The target is a single-strand DNA-binding protein from Bacillaceae, a type of protein that coats and protects unpaired DNA. The site covers one face of a helix, a neighboring strand and the loops beside them.

Target sequence: MQSFTAVGRLTKEPNLVYSGDKARCEMVLAVEDRERNRTDFFPAVAWHQQAVNCANYLVKGQEVAIIGKWRSSNYTKNGQPMTRLEVEIESIKFLQAPKAR

The starting design is a helical minibinder of 71 residues: MTAEEFIERLLEAAEDEDYEAIERVLREGFDEFGTAETGNLIVDNPQGVDILLDELGVDFNKIRASWEAEQ

Predicted starting complex, target first:
């Protein structure tokens, strides 16, 4: 049982891509850890209509609240087993838009 | 204007393919709820207004940016 929950900001414009008729929106969330004076960066993905909505309604710098699940992908690079993690978004709430000033 | 009235007016404008009315209703939503919550109301709506606006090619972020420039 695992879950991801965070408030963060998009580091770049959402990247909407298609694999056949499956929409996938790729994002990277910057999440501040104020107690440690650090920023963590989480790759996140939305699928289907949620992917289209993310691309259509979000911009770089947009604050969002995310609930999702961790997804792992295993692959081989130069003969070495590798693991990539990303958050698969289950729900997203749009928060503060980036300031124009 | 309530969130329900906003969605009803937006859906009606979208069903009529009235792009001028769509933009007008969106701008009223920005005035009433702010840009973030207006987006939330659209994407969370169970009647599929988000799908209809996407099919019509409505550019939410362009309209939002235009509205923000006027503030």
């Amino acid at each position: 049982m695992q879950s991801f929950t965070a408030v963060g900001r998009l580091t770049k414009e959402p990247n909407l891509v298609y694999s056949g008729d499956k929409a996938r929106c790729e994002m990277v969330l910057a999440v501040e850890d104020r107690e440690r004076n650090r920023t963590d960066f989480f790759p996140a993905v939305a699928w289907h209509q949620q992917a289209v909505n993310c691309a259509n309604y979000l911009v770089k710098g947009q604050e969002v609240a995310i609930i999702g699940k961790w997804r792992s992908s295993n692959y081989t690079k130069n003969g070495q087993p590798m693991t990539r993690l990303e958050v698969e978004i289950e729900s997203i709430k749009f928060l503060q838009a980036p300031k124009a000033r | 204007m309530t969130a329900e009235e906003f969605i009803e007016r937006l859906l009606e404008a979208a069903e009529d393919e009235d792009y001028e009315a769509i933009e007008r209703v969106l701008r009223e939503g920005f005035d009433e709820f702010g840009t973030a919550e207006t987006g939330n109301l659209i994407v969370d709506n169970p009647q599929g207004v988000d799908i209809l606006l996407d099919e019509l090619g409505v550019d939410f972020n362009k309209i939002r940016a235009s509205w923000e420039a006027e503030q």

At the start, binder helix 3 lies against the target's strand residues Lys93, Phe94 and Leu95 and its helix residues Asn53 and Tyr57. Binder helix 4 meets target Gln49, Asn53 and Asn56, while helix 5 covers the target's stretch from Asn56 to Val59.

All structures here are computed, so every effect on binding is a prediction, not a measurement. Each design makes one binder mutation in the baseline, the best design so far.

What happens with p.Phe60Val, in helix 5?

Prediction: The design ranks far lower than the start. Valine still touches target Tyr57, as phenylalanine does, but binder Ala36, Asp54 and Asn61 lose contacts with target Leu95, Asn56 and Tyr57, respectively. The large ring probably supports the fit well beyond its own position.

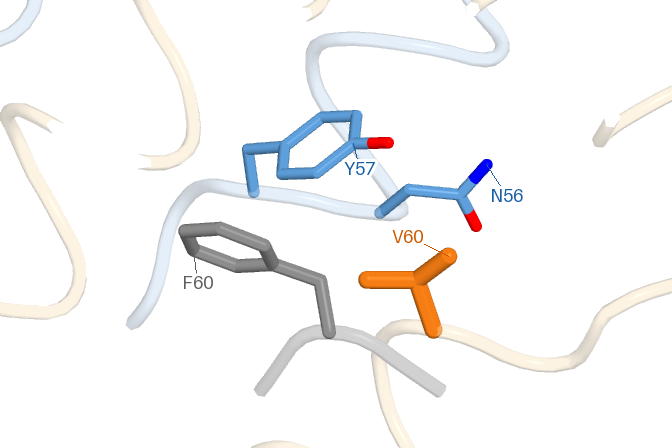
The p.Phe60Val mutation, with the old side chain in gray, the new one in orange, and target Asn56 and Tyr57 in blue. Throughout, dashed lines are the polar contacts of just the one model drawn; the description keeps to bonds found in a majority of the models.

How does p.Ile51Ser, in helix 4, fare?

Prediction: It ranks lower than the baseline. Isoleucine rests against target Gln49, whereas serine forms a hydrogen bond to it. A hydrogen bond must compete with water, so it may not repay the loss of nonpolar contact.

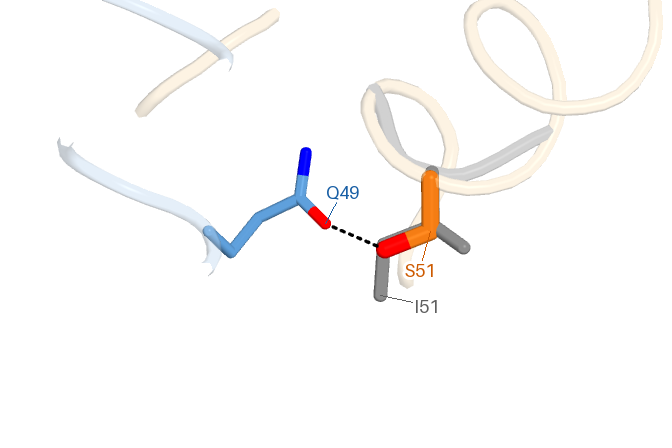
Close-up of p.Ile51Ser with target Gln49.

What does p.Ile42Val do in helix 3?

Prediction: This mutation lowers the ranking. Both side chains reach target Tyr57, but binder Asp50 and Asn61 stop packing against target Asn53 and Val59, respectively, and binder Asp54 loses its hydrogen bond to target Asn56. Removing a single carbon seems enough to shift how the helices sit.

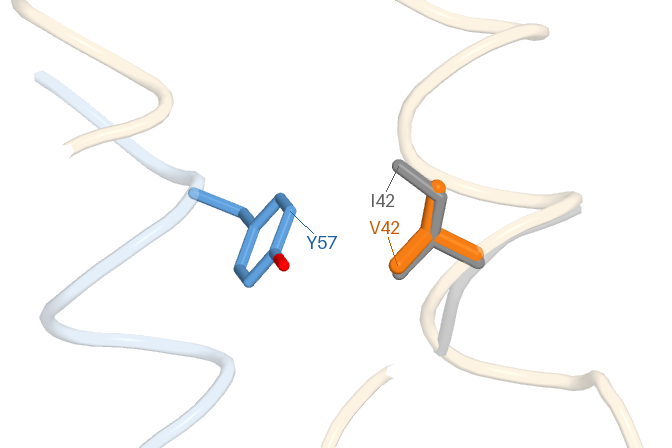
The p.Ile42Val mutation beside target Tyr57.

Where does p.Ala36Tyr, also in helix 3, place the design?

Prediction: It ranks much lower. Alanine sits against target Phe94 and Leu95. Tyrosine keeps the Leu95 contact and reaches target Gln62 and Gln96, but leaves Phe94. A small side chain may be what lets this helix approach the strand closely.

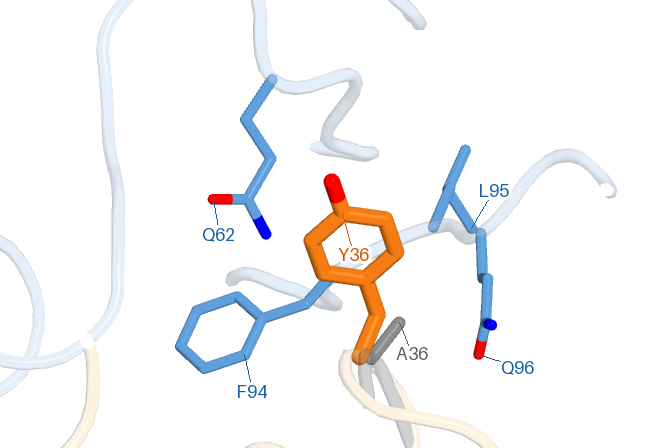
Target Gln62, Phe94, Leu95 and Gln96 around p.Ala36Tyr.

What follows from p.Asn40Leu, one turn along that helix?

Prediction: The design ranks far lower. Asparagine lies against target Lys93 and Phe94 and hydrogen-bonds to the Phe94 backbone. The leucine variant cannot be placed reliably on the target. Leucine is similar in size but has no polar group, which suggests that the backbone bond helps locate the binder.

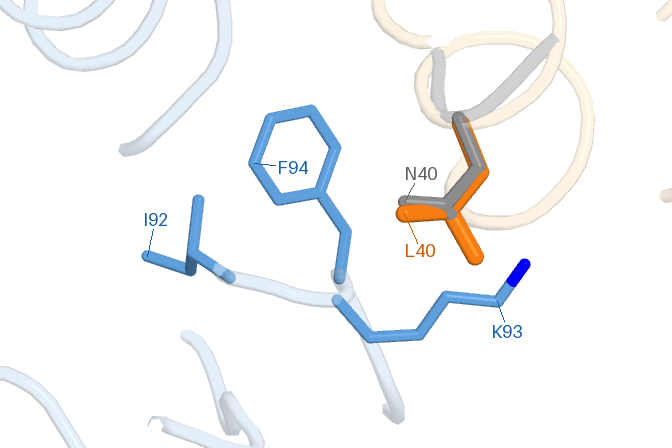
The p.Asn40Leu variant laid onto the baseline pose, with target Ile92, Lys93 and Phe94.

How does p.Asn61Tyr, in helix 5, compare with the baseline?

Prediction: It ranks lower by a wide margin. Asparagine hydrogen-bonds to the backbone of target Asn56 and Leu58 and touches target Tyr57 and Val59. Tyrosine retains only the Val59 contact. Binder Arg64 gains a bond to the target's Tyr57 backbone, while binder Asp54 loses its bond to Asn56. The ring may be too bulky to settle at the end of the target helix.

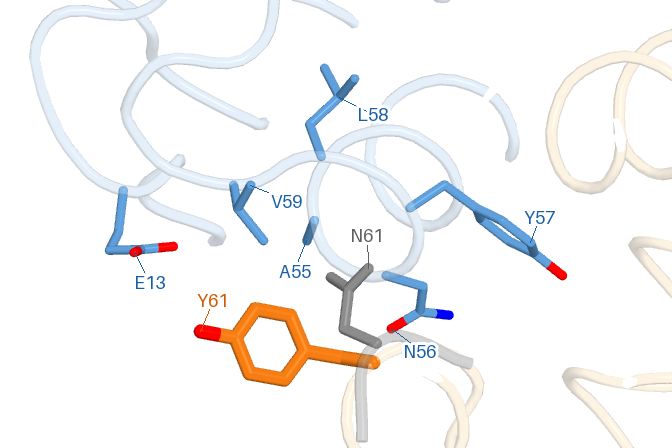
Close-up of p.Asn61Tyr, including target Asn56, Tyr57, Leu58 and Val59.

What is the effect of p.Ala36Glu, in helix 3?

Prediction: Glutamate ranks far lower than alanine. It touches target Leu95, Gln96 and Ala97 and hydrogen-bonds to the Ala97 backbone, but lacks alanine's contact with target Phe94. Binder Asn61 also parts from target Val59. As with tyrosine here, contacts farther along the chain apparently cannot replace a close fit at Phe94.

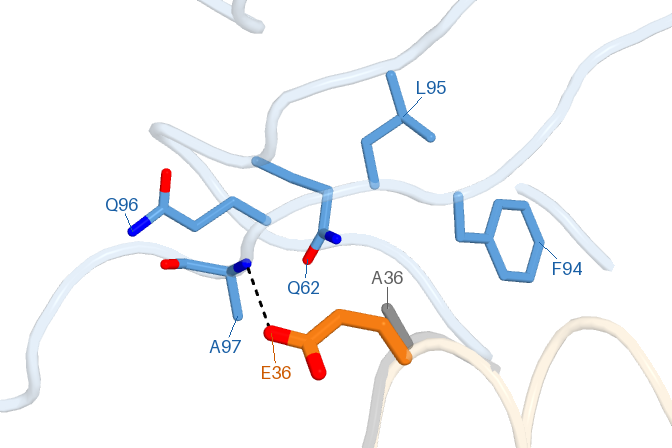
The p.Ala36Glu mutation with target Phe94, Leu95, Gln96 and Ala97.

How does the design respond to p.Asn40Tyr?

Prediction: It ranks much lower. Tyrosine still lies against target Lys93 and Phe94, but asparagine's backbone hydrogen bond is gone. Binder Ala36 trades target Phe94 and Leu95 for Ala97, and binder Asp54 loses its bond to target Asn56. Packing alone seems insufficient at position 40.

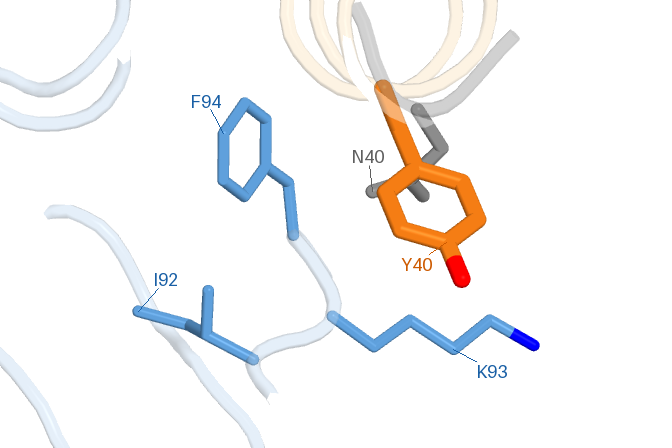
Target Ile92, Lys93 and Phe94 beside p.Asn40Tyr.

What happens with p.Asn61Leu, in helix 5?

Prediction: The design ranks higher and becomes the baseline. Leucine gives up asparagine's hydrogen bonds to the target backbone and instead nestles against target Asn56, Tyr57 and Val59. This partly nonpolar patch appears to suit a medium-sized hydrophobic side chain, which keeps the Tyr57 contact that the bulkier tyrosine loses. Backbone hydrogen bonds, it seems, are not equally valuable everywhere.

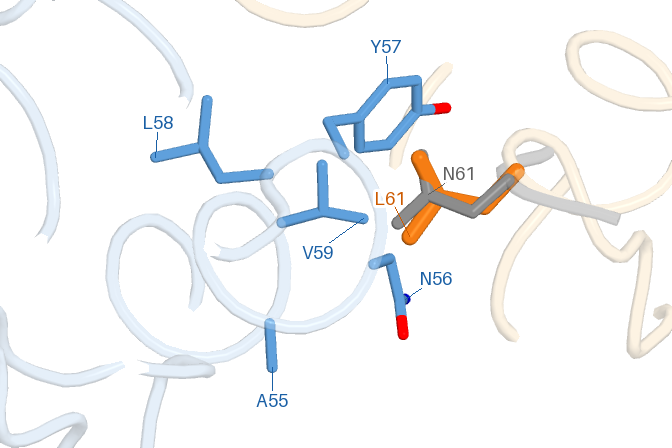
The p.Asn61Leu mutation with target residues Ala55 through Val59.

With binder Leu61 carried forward, what does p.Val43Asn do in helix 3?

Prediction: It ranks far lower than the new baseline. Valine fits among target Asn53, Tyr57 and Phe94. Asparagine hydrogen-bonds to Asn53 and still touches Phe94, but loses Tyr57. The baseline's hydrogen bond from binder Arg64 to target Gln62 also disappears. Burying a polar amide beside aromatic rings probably costs more than the new bond returns.

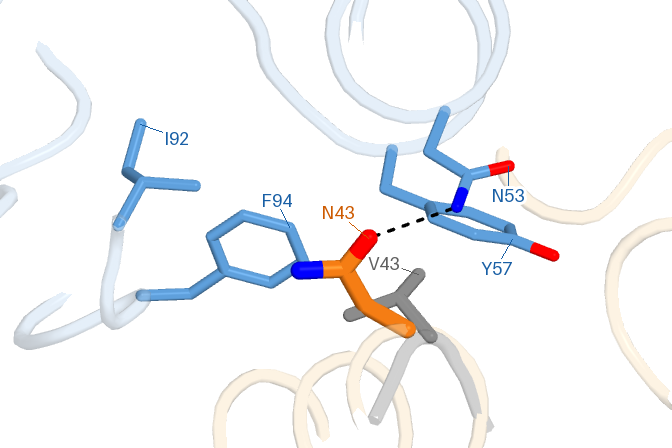
Close-up of p.Val43Asn with target Asn53, Tyr57, Ile92 and Phe94.

How does p.Asp44Phe, at the next position, fare?

Prediction: This design ranks much lower. In the current baseline, aspartate forms a salt bridge with target Lys93. Phenylalanine replaces that with packing against target Ile92 and Lys93. Next to a positively charged lysine, an opposite charge is probably worth more than added nonpolar surface.

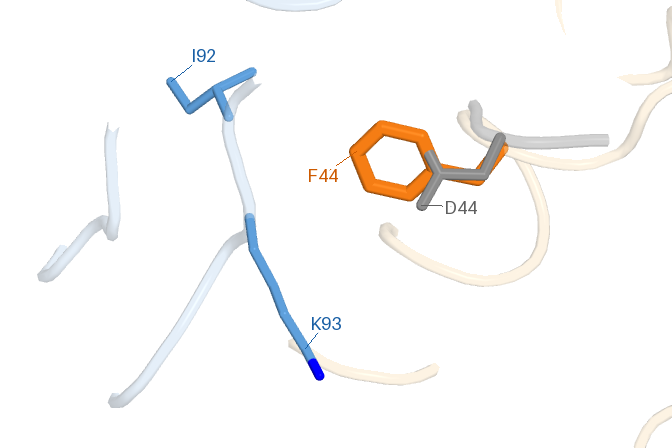
The p.Asp44Phe mutation beside target Ile92 and Lys93.

What comes of p.Leu53Tyr, in helix 4?

Prediction: The result ranks far lower. Leucine only grazes target Tyr57, yet the tyrosine variant has no dependable modeled position on the target. So slight a contact does not explain the drop, though the larger ring might crowd the interface or the binder's own core.

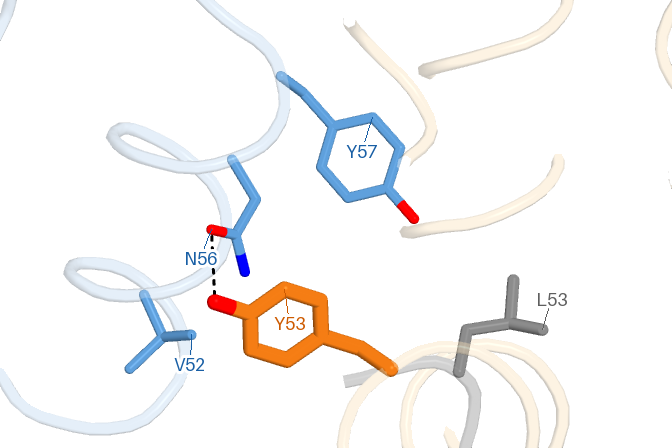
Target Val52, Asn56 and Tyr57 near p.Leu53Tyr.

Where does p.Asp44Glu leave the design?

Prediction: It ranks about level with the baseline, which keeps its aspartate. Glutamate makes the same salt bridge with target Lys93. Taken with the phenylalanine result, this suggests that charge matters more here than exact length, perhaps because the flexible lysine can adjust to either acid.

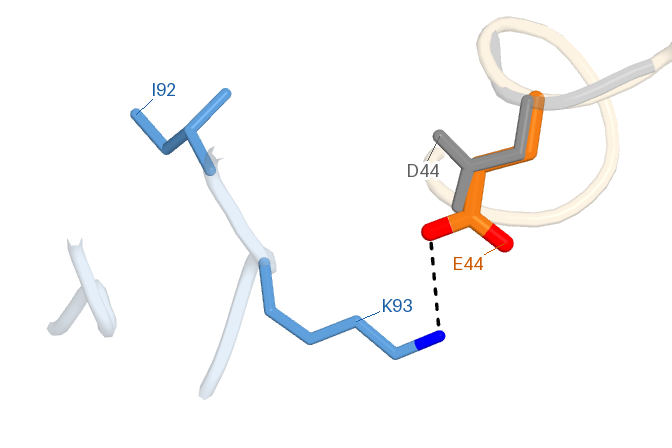
Close-up of p.Asp44Glu with target Ile92 and Lys93.

What is the effect of p.Val43Phe?

Prediction: Phenylalanine ranks far lower than valine. It keeps valine's target partners and adds Gln50, Cys54 and Ile92. New hydrogen bonds join binder Asp44 to target Gln50 and Asn53, and binder Asp54 to target Gln49. However, binder Asp44 loses its salt bridge to target Lys93, and binder Ala36 and Arg64 separate from target Leu95 and Gln62, respectively. The ring probably forces the interface to rearrange, so more contacts need not mean a better fit.

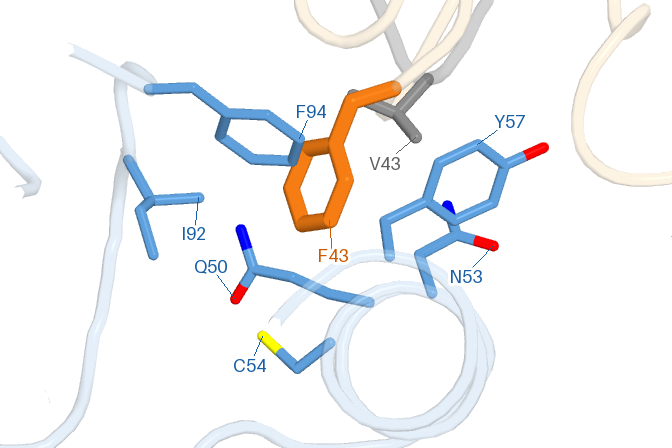
The p.Val43Phe mutation among target Gln50, Asn53, Cys54, Tyr57, Ile92 and Phe94.

How does p.Asn40Asp compare with the baseline?

Prediction: It ranks much lower, and no reliable bound arrangement emerges. Aspartate has nearly the shape of asparagine, but its charged side chain cannot donate a hydrogen bond. The bond to the target's Phe94 backbone plausibly needs the amide, even with positive target Lys93 close by.

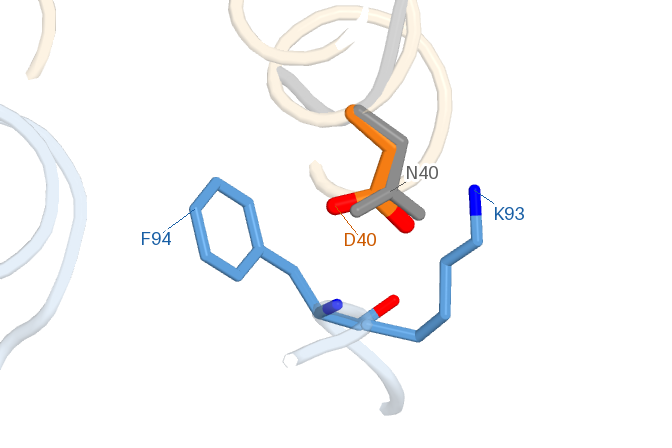
The p.Asn40Asp variant superimposed on the baseline pose, with target Lys93 and Phe94.

What does p.Gly39Val do in helix 3?

Prediction: The ranking is far lower. Glycine scarcely meets target Tyr57 and Phe94, whereas valine presses against both. In exchange, binder Ile42, Val43 and Arg64 lose contacts with target Tyr57, Phe94 and Gln62, respectively. Having no side chain, glycine likely leaves room for the target's rings to reach neighboring binder residues.

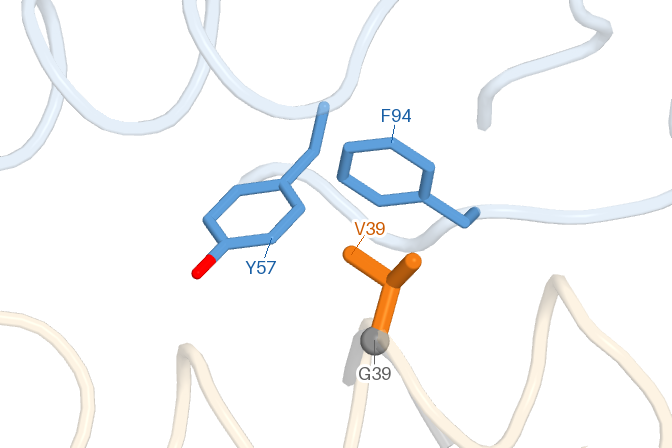
Target Tyr57 and Phe94 beside p.Gly39Val.

How does p.Asp54Gln, in helix 4, fare?

Prediction: Glutamine ranks higher, and this design becomes the baseline. Aspartate hydrogen-bonds to target Asn56, while glutamine bonds to target Gln49 and leans on target Val52. The longer, neutral side chain may suit this helix face because it offers both a polar tip and a nonpolar stem.

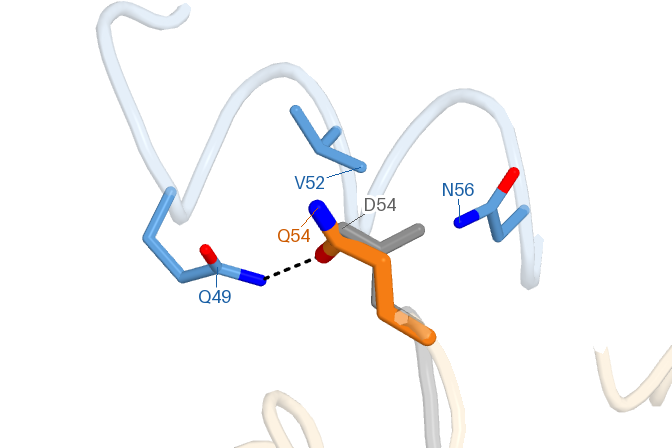
The p.Asp54Gln mutation with target Gln49, Val52 and Asn56.

With binder Gln54 and Leu61 in place, what follows from p.Asn40Ile?

Prediction: The design ranks far lower, and its placement on the target is uncertain. Isoleucine's side chain cannot reproduce asparagine's hydrogen bond to the target's Phe94 backbone. Like leucine, tyrosine and aspartate, it lacks the amide that this position appears to need.

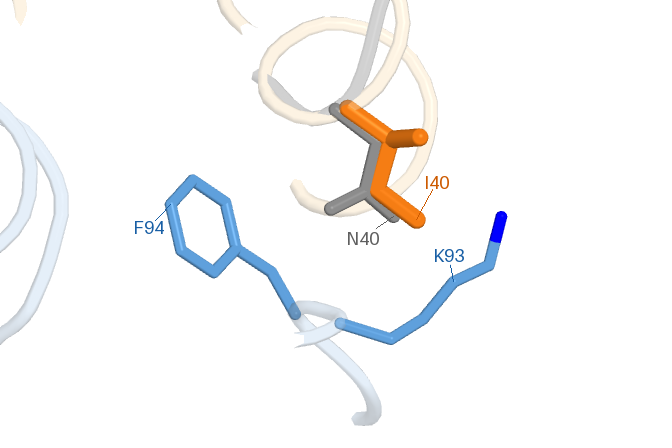
The p.Asn40Ile variant overlaid on the baseline pose, with target Lys93 and Phe94.

What happens with p.Glu68Asp, in helix 5?

Prediction: The ranking is essentially unchanged, and the mutation is not kept. Glutamate only brushes target Ala97, and the shorter aspartate makes no consistent target contact. That marginal touch probably contributes little.

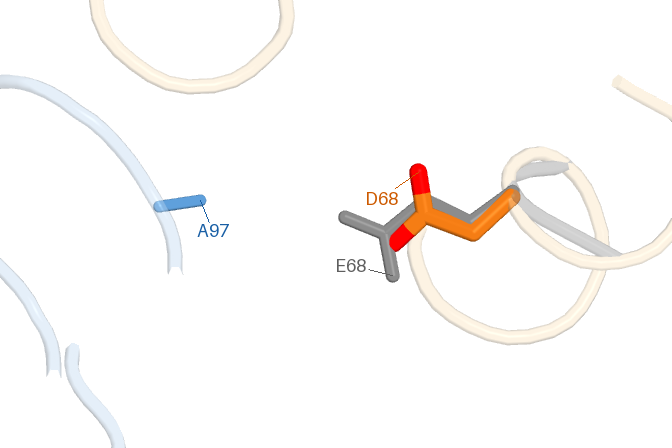
Close-up of p.Glu68Asp with target Ala97.

The best design overall is p.Asp54Gln/p.Asn61Leu. It ranks higher than the start, and its interface is predicted with confidence.

Final sequence: MTAEEFIERLLEAAEDEDYEAIERVLREGFDEFGTAETGNLIVDNPQGVDILLQELGVDFLKIRASWEAEQ

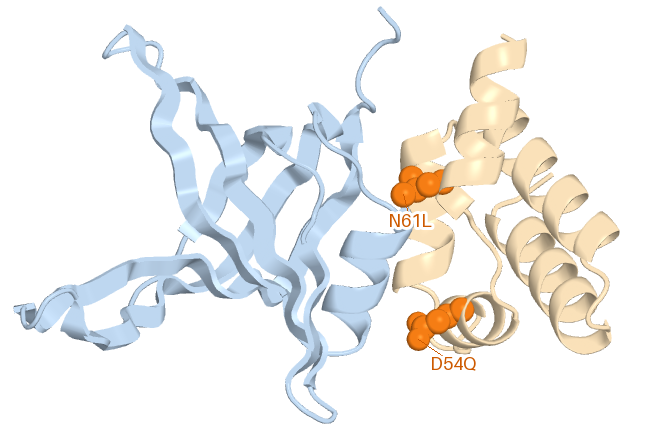
The whole final complex, with the target in pale blue, the binder in pale orange and the side chains of p.Asp54Gln/p.Asn61Leu as orange spheres.

The predictions favor a binder that fits closely around target Tyr57 and Phe94. In binder helix 3, that means a small Ala36, room left by Gly39, an Asn40 amide bonded to the target strand's backbone, and branched nonpolar side chains at Ile42 and Val43. Either acid serves at binder position 44, near target Lys93.

Along the target helix, the favored binder pairs Asp50 with target Asn53, sets nonpolar Ile51 against target Gln49, and uses the long, neutral Gln54 to reach target Gln49 and Val52. Binder helix 5 supplies aromatic Phe60 for target Tyr57, medium-sized hydrophobic Leu61 for the patch beside target Val59, and Arg64 for a hydrogen bond to target Gln62.

In the binder, the predictions argue against replacing Asn40, enlarging Ala36 or Gly39, shrinking Ile42, Ile51 or Phe60, making position 43 polar, or placing aromatic rings at 43, 44, 53 or 61. They favor new contacts that leave the existing fit around the target's aromatic residues intact.